The target was a DUF3240 domain-containing protein from Sterolibacteriaceae.

Target sequence: MRPDSDACLKLILPRALEEQVVEFLLHRPQLAGAFVACAVDGHGSSRFMVSAGEEVRGRTERVKIEILTREDMARELVQELRALLPDTNVSYWITAVLAAGSFS

Starting binder sequence: DEEIKKILLLEIADEIEDVALALGFYINNANFLKKKIKEAAENGSDEEKYESYKKQFEFALKKIFKYGKRFQILLKIYIKVLKIN

Here is the predicted structure of the unmutated complex.
Amino acid sequence: MRPDSDACLKLILPRALEEQVVEFLLHRPQLAGAFVACAVDGHGSSRFMVSAGEEVRGRTERVKIEILTREDMARELVQELRALLPDTNVSYWITAVLAAGSFS
Amino acid sequence: DEEIKKILLLEIADEIEDVALALGFYINNANFLKKKIKEAAENGSDEEKYESYKKQFEFALKKIFKYGKRFQILLKIYIKVLKIN
């Protein structure tokens, strides 16, 4: 984990792209410090629904990836991912991190 | 029966879409890396960066080949299921 992390980049993406985005992040360790991924269900928003089955259930099969890094590096990751995933249903936001660390 | 056939076609179509997303990602990544390799060669940048980009490019090409084969297989299965009465 980067000791100077001050931001968390959060990505919501189709489950089908999890492997690809994780591989992308692993190839950029200087930009993507520590990150985690979890399965999530999207609700309510039509931009999270991609099939008739999902529309009936009102849920989407998504992955949330959270990346702890510097704000400037988070913004660079977003720019690169936009270029690799044009016209893809990916949502993101960046939050400030007051403190980050590891006990080891 | 006809209801099972419809369900199968929808499932295969969903998998085709998923594979197309992955394939598109690797094609775009390969194009990006090709530009980086060209820039590194022209500017005489760090040999370590140049070799890293080439390794990543080769990886992307292997993935394009893998997902390209899967895409072709899924298209053949879809067409075969379409022809079932």

Every structure and every effect on binding described here was computed, not measured.

## Candidate 1: Ala22His, Phe25Met, Asn29Ala

In the binder's first helix, Phe25 lay against target Gln20, Leu84 and Leu85, Ala22 grazed target Leu17 and Gln20, and Asn29 just reached target Leu84. With all three replaced, the binder was predicted to bind far worse. It could not be placed reliably on the target, and no single substitution could be blamed. The starting sequence remained the working design.

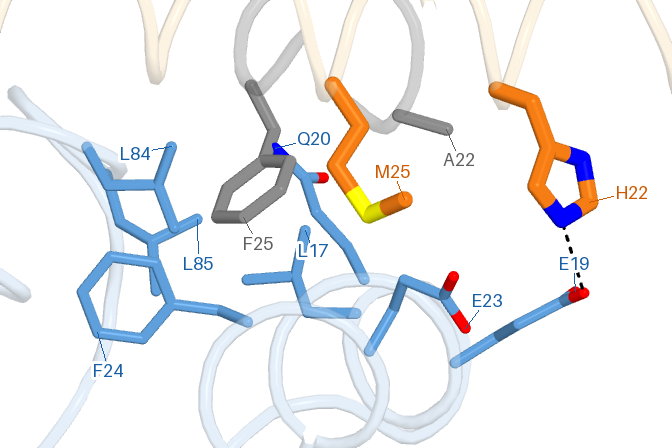
Binder Phe25Met and Ala22His near target Leu17, Gln20, Leu84 and Leu85, with old side chains in gray, new ones in orange and target residues in blue. Only one of the repeated predictions is pictured each time, with dashes for its possible hydrogen bonds; some don't hold up in repeat predictions, and the text doesn't count them.

## Candidate 2: Lys63Tyr

Lys63, on the binder's second helix, formed salt bridges with target Glu19 and Glu23. Tyrosine there ranked far worse. No dependable binding arrangement emerged, probably because a neutral ring could not replace the positive charge facing that acidic stretch of target helix.

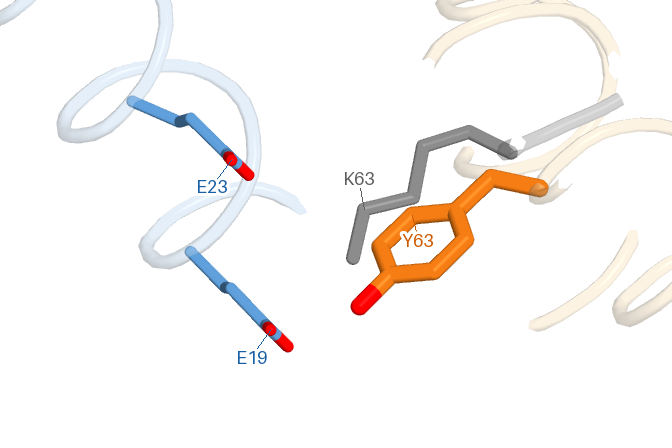
Binder Lys63Tyr beside target Glu19 and Glu23.

## Candidate 3: Leu21Phe, Phe25Trp, Phe32Trp

Larger aromatics replaced binder Leu21, which rested on target Leu17; Phe25, which met target Gln20, Leu84 and Leu85; and Phe32, which skimmed target Arg28 and Leu84. The combination was predicted to be very harmful. Its placement was uncertain, though so much added bulk may have kept the first helix from seating.

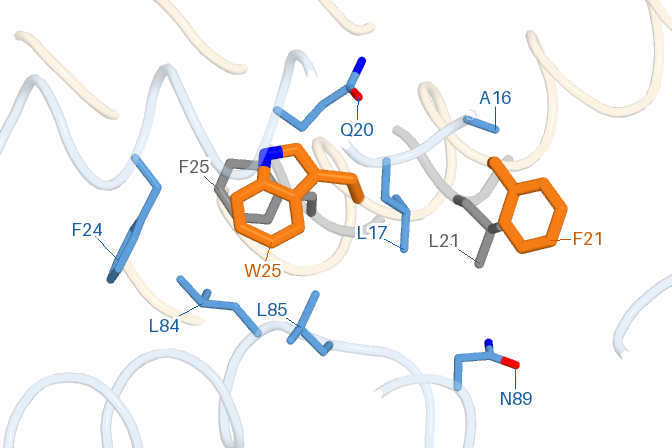
Binder Phe25Trp and Leu21Phe with target Leu17, Gln20, Phe24, Leu84 and Leu85.

## Candidate 4: Phe32Gln

Binder Phe32, in only glancing contact with target Arg28 and Leu84, became glutamine. This was predicted to be harmless, but brought no gain and was not kept. Gln32 settled against target Leu84, while binder Lys36 came near the likewise positive target Arg28. The aromatic ring was apparently dispensable here.

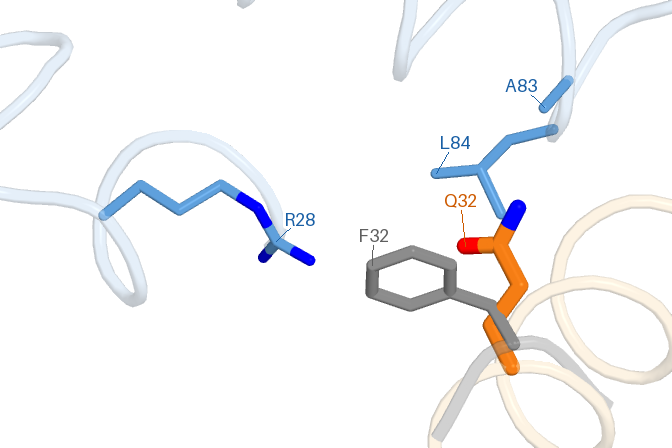
Binder Phe32Gln next to target Arg28, Ala83 and Leu84.

## Candidate 5: Phe25Leu

The only change was leucine for binder Phe25, the ring lying against target Gln20, Leu84 and Leu85. The candidate was far inferior by the score and had no credible docked position. Leucine is hydrophobic too, so the result suggested that the site depended on the size or flat shape of phenylalanine.

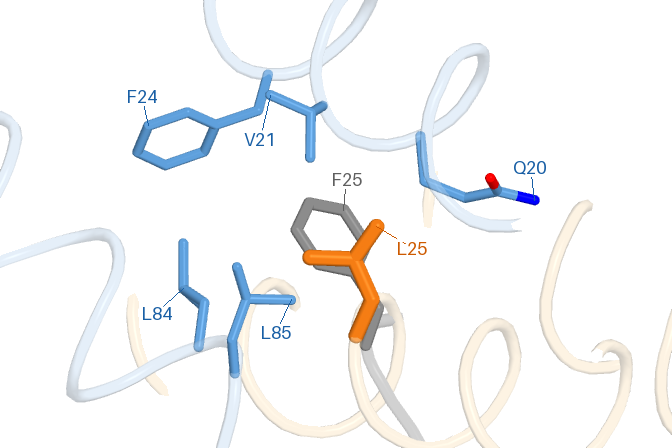
Binder Phe25Leu among target Gln20, Val21, Phe24, Leu84 and Leu85.

## Candidate 6: Phe25Leu, Phe59Val

Phe25Leu, facing target Gln20, Leu84 and Leu85, was paired with valine in place of binder Phe59, which leaned on target Glu23. The pair ranked far worse, with no trustworthy model of the complex. Since Phe25Leu had done that alone, little could be learned about Val59.

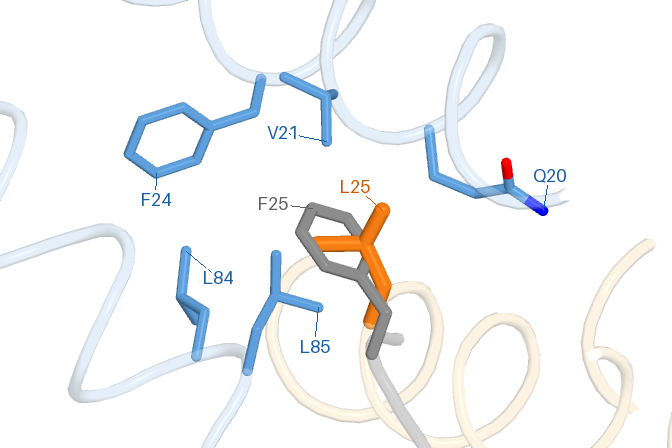
Binder Phe25Leu facing target Gln20, Phe24, Leu84 and Leu85.

## Candidate 7: Ala22Pro, Phe25Leu, Lys63Leu

Here the same Phe25Leu came with changes to binder Ala22, which brushed target Leu17 and Gln20, and Lys63, the partner of target Glu19 and Glu23. This candidate was predicted to bind far worse, and its position was unresolved. Phe25Leu could account for that, although a helix-breaking proline and the lost charge may have added to it.

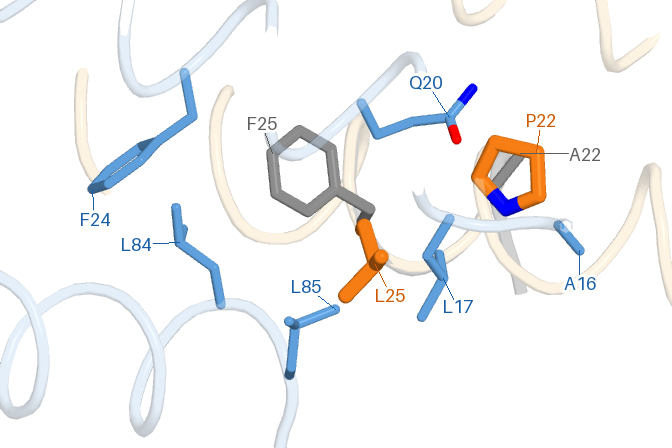
Binder Phe25Leu and Ala22Pro, overlaid on the earlier design's pose, near target Leu17, Gln20 and Leu84.

## Candidate 8: Tyr26Arg, Asn28Ile, Lys63Asn

Binder Tyr26 touched target Gln20 and hydrogen-bonded to target Glu23. Binder Asn28 sat against target Leu84 and hydrogen-bonded to its backbone, while binder Lys63 paired with target Glu19 and Glu23. Substituting all three was predicted to be severely harmful. No reliable interface remained, possibly because several polar anchors were disturbed at once.

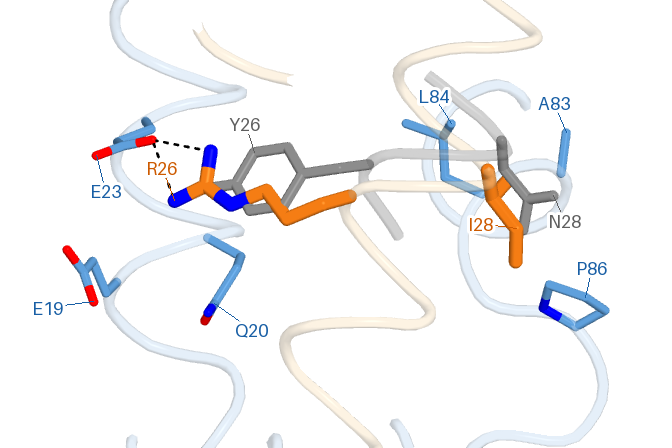
Binder Tyr26Arg and Asn28Ile with target Gln20, Glu23, Leu84 and Pro86.

## Candidate 9: Phe25His

Histidine took the place of binder Phe25 against target Gln20, Leu84 and Leu85. It ranked far worse and gave no convincing complex. A flat ring alone seemed insufficient, presumably because histidine is smaller and too polar for the target's leucines.

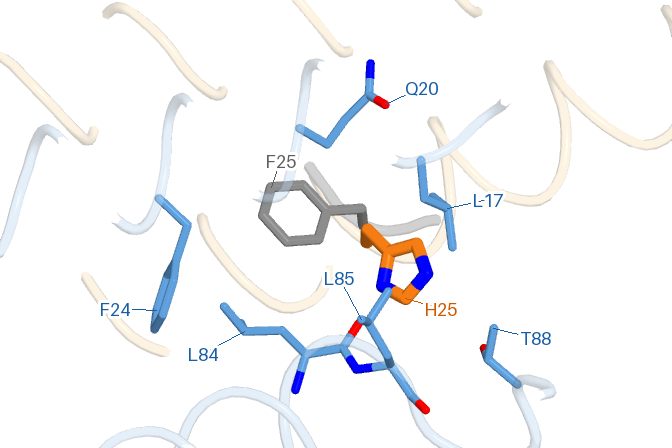
Binder Phe25His, superimposed on the earlier design's pose, with target Gln20, Phe24, Leu84 and Leu85.

## Candidate 10: Tyr26Phe

This substitution removed just the hydroxyl of binder Tyr26, which lay on target Gln20 and hydrogen-bonded to target Glu23. By the score, the result was far inferior. The binder no longer docked with any certainty, suggesting that this polar part of the target favored a hydrogen-bonding side chain over a bare ring.

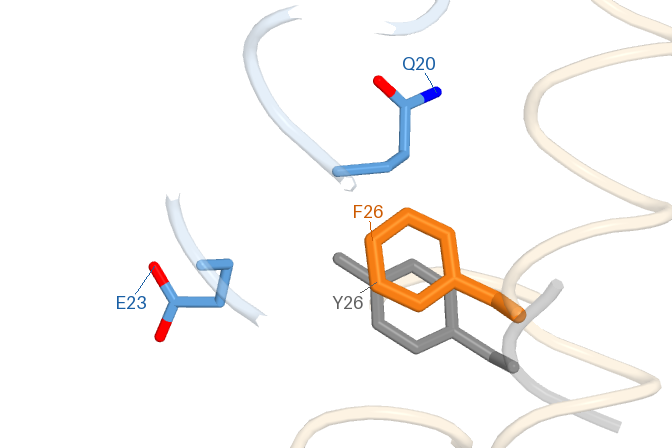
Binder Tyr26Phe alongside target Gln20 and Glu23.

## Candidate 11: Phe25Val

Binder Phe25, with its contacts to target Gln20, Leu84 and Leu85, was cut down to valine. The variant was predicted to bind far worse and lacked a well-defined pose. Valine was probably too short to span the site, and its branching also suits helices poorly.

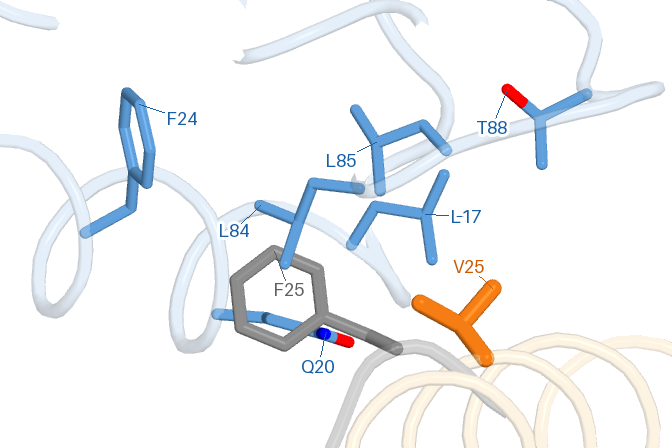
Binder Phe25Val amid target Leu17, Gln20, Phe24, Leu84 and Leu85.

## Candidate 12: Tyr26Gln, Asn29Leu

Glutamine replaced binder Tyr26, which contacted target Gln20 and Glu23, and leucine replaced binder Asn29, which scarcely reached target Leu84. The pair ranked better and became the working design.

Gln26 hydrogen-bonded to target Gln20, and Leu29 nestled against target Phe24 and Leu84. Binder Phe25 also gained contact with target Phe24, and binder Tyr67 packed against target Gln20. A plausible reading was that leucine extended the hydrophobic patch while glutamine kept position 26 polar, though neither was tested alone. The old hydrogen bond to target Glu23 was evidently dispensable in this setting.

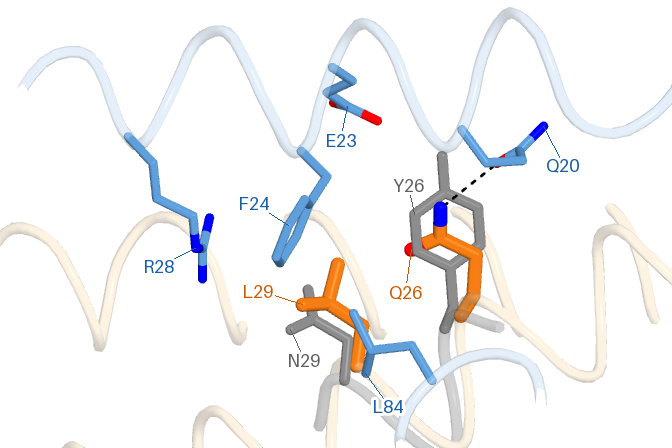
Binder Tyr26Gln and Asn29Leu with target Gln20, Glu23, Phe24 and Leu84.

## Candidate 13: Gln56Glu

On the binder's second helix, Gln56 rested against target His27. Changing it to glutamate was predicted to be helpful, and the substitution was carried forward.

Glu56 kept that contact and added a salt bridge to target Arg28, so the likely benefit was a complementary charge with almost no change in shape. Farther away, binder Asp14 packed and paired with target Arg59, and binder Glu17 paired with target Arg57, which may also have contributed.

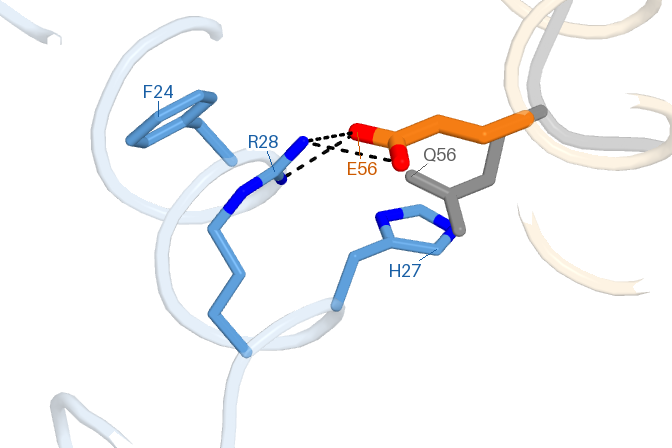
Binder Gln56Glu near target Phe24, His27 and Arg28.

## Candidate 14: Glu17Trp, Asn28Tyr, Glu56Thr

Binder Glu17 and Glu56 formed salt bridges with target Arg57 and Arg28 respectively, and binder Asn28 held the backbone of target Leu84. Replacing all three left the candidate far inferior by the score, and it was dropped.

Trp17 met target Met49, Tyr28 lay on target Leu84 and Pro86 without the hydrogen bond, and Thr56 retained only target His27. Binder Phe25 reached target Val21, but binder Asp14 and Asp18 lost their salt bridges to target Arg59. The new packing apparently did not make up for the lost polar interactions.

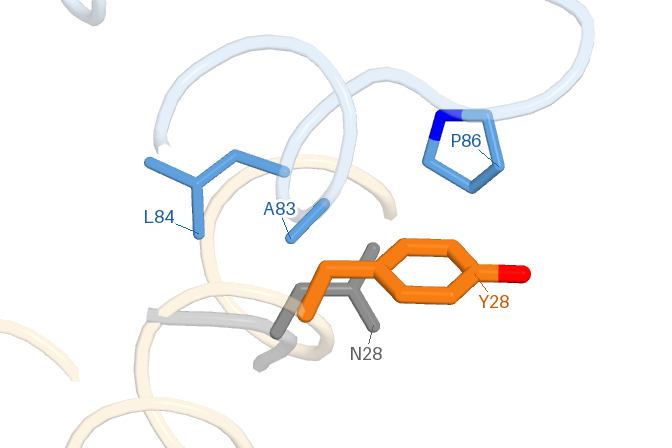
Binder Asn28Tyr beside target Ala83, Leu84 and Pro86.

## Candidate 15: Asp18Leu, Asn28Leu

Leucines replaced binder Asp18, which touched target Ala16 and paired with target Arg59, and binder Asn28, which hydrogen-bonded to the target Leu84 backbone. The candidate ranked far worse than the working design.

Leu18 still touched target Ala16, and Leu28 met target Leu84 and Pro86, but neither side chain could make polar bonds. Binder Asp14 and Glu17 also let go of target Arg59 and Arg57. The lost salt bridges, the lost backbone bond or both could have been responsible.

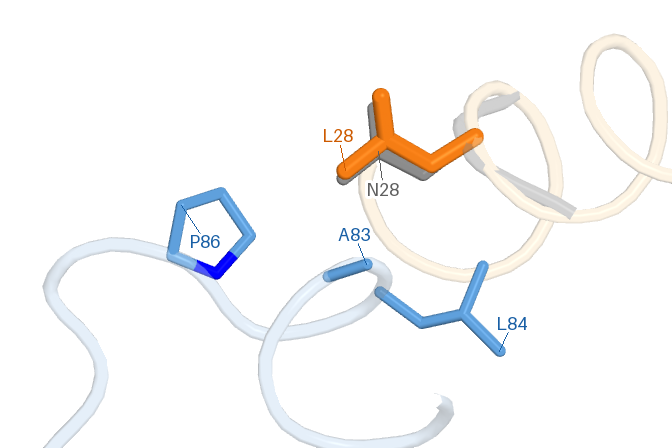
Binder Asn28Leu next to target Ala83, Leu84 and Pro86.

## Candidate 16: Ala22Ile, Phe32Met, Tyr53Leu

In the working design, Ala22 now sat against target Gln20 and Phe32 against target Glu80 and Leu84, while Tyr53 had no consistent target contact. With these three substituted, the binder was predicted to bind better, and it became the working design.

Ile22 and Met32 kept the same partners, and Leu53 likewise made no lasting contact, so these positions offered no clear explanation. Elsewhere, binder Glu17 and Lys36 gained salt bridges to target Arg59 and Glu80 respectively, binder Phe25 reached target Val21, and binder Tyr67 lost its hold on target Gln20. A small shift in fit may have helped, but no substitution could be credited individually.

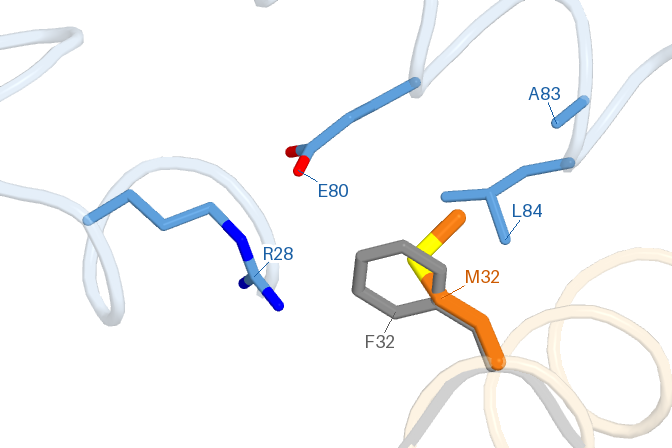
Binder Phe32Met with target Arg28, Glu80, Ala83 and Leu84.

## Candidate 17: Glu56Ala

Binder Glu56, which lay on target His27 and paired with target Arg28, was trimmed to alanine. This was predicted to be harmful, so glutamate stayed. Ala56 made no persistent contact with the target, supporting the idea that reach and negative charge were useful here.

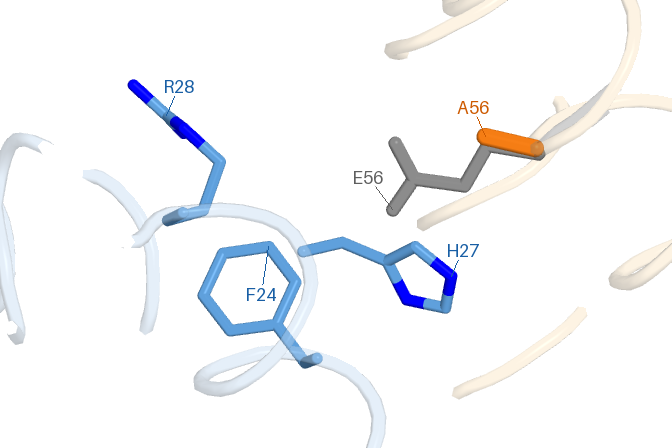
Binder Glu56Ala opposite target Phe24, His27 and Arg28.

## Candidate 18: Phe59Leu

Leucine replaced binder Phe59, whose ring rested on target Glu23 and His27. The candidate ranked about the same and was not adopted. Leu59 only grazed those residues, and binder Lys63 lost its salt bridge to target Glu19, so neither that bridge nor the close ring contact appeared essential.

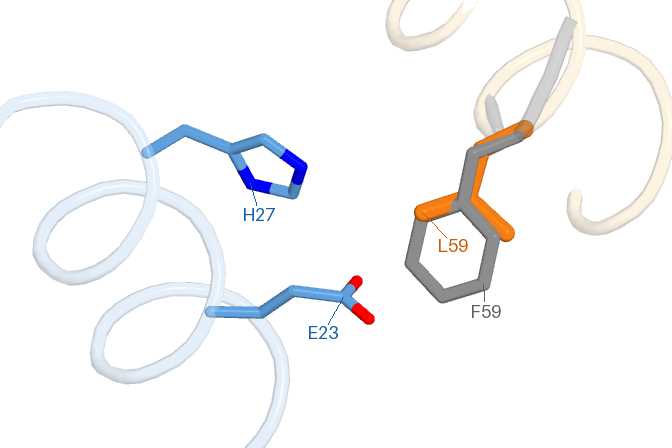
Binder Phe59Leu by target Glu23 and His27.

## Candidate 19: Glu17Asp

Binder Glu17, salt-bridged to target Arg57 and Arg59, was shortened to aspartate. The result was neither superior nor inferior by the score, and the working design stood. Asp17 had no stable target contact, which suggested that those bridges contributed little, as is common for charge pairs exposed to water.

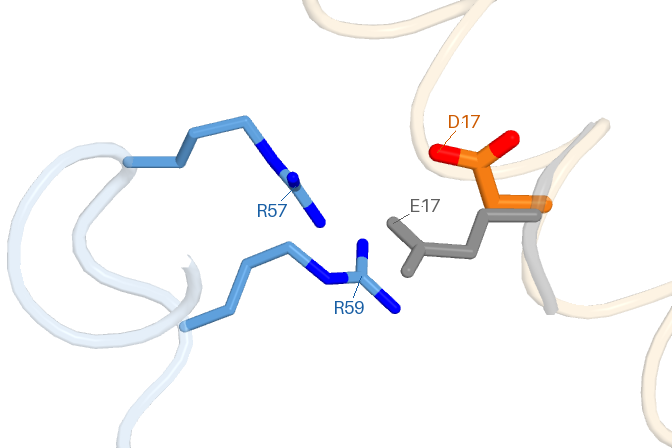
Binder Glu17Asp with target Arg57 and Arg59.

## The final design and what the target wanted

The best design was candidate 16, which carried Ala22Ile, Tyr26Gln, Asn29Leu, Phe32Met, Tyr53Leu and Gln56Glu and was predicted to bind far better than the start.

Final binder sequence: DEEIKKILLLEIADEIEDVALILGFQINLANMLKKKIKEAAENGSDEEKYESLKKEFEFALKKIFKYGKRFQILLKIYIKVLKIN

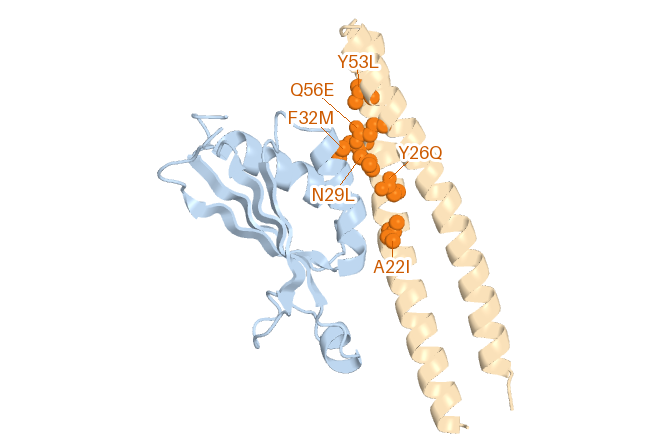
The whole final complex, with the target in pale blue, the binder in pale orange and side chains that differ from the start as orange spheres.

The predictions favored a hydrophobic center built on binder Phe25, which ended up against target Gln20, Val21, Phe24, Leu84 and Leu85. Around it, binder Leu21 covered target Pro14 and Leu17, and binder Leu29 covered target Phe24 and Leu84. Leu29, like binder Ile22 and Met32, was supported only as part of a combination.

Around that center, they favored matched polar side chains on the binder: a hydrogen-bonding residue at 26 near target Gln20, lysine at 63 facing target Glu19 and Glu23, and glutamate at 56 for target Arg28. Binder Asn28, bonded to the target Leu84 backbone, and binder Asp14 and Asp18, facing target Arg59, also looked worth keeping, although none was tested alone. The binder tolerated aspartate at 17, glutamine at 32 and leucine at 59.

The predictions argued against replacing binder Phe25, putting phenylalanine at 26, or removing the charge at 56 or 63. Combinations that traded several of the binder's polar anchors for hydrophobic bulk also ranked far worse, even when they made new contacts.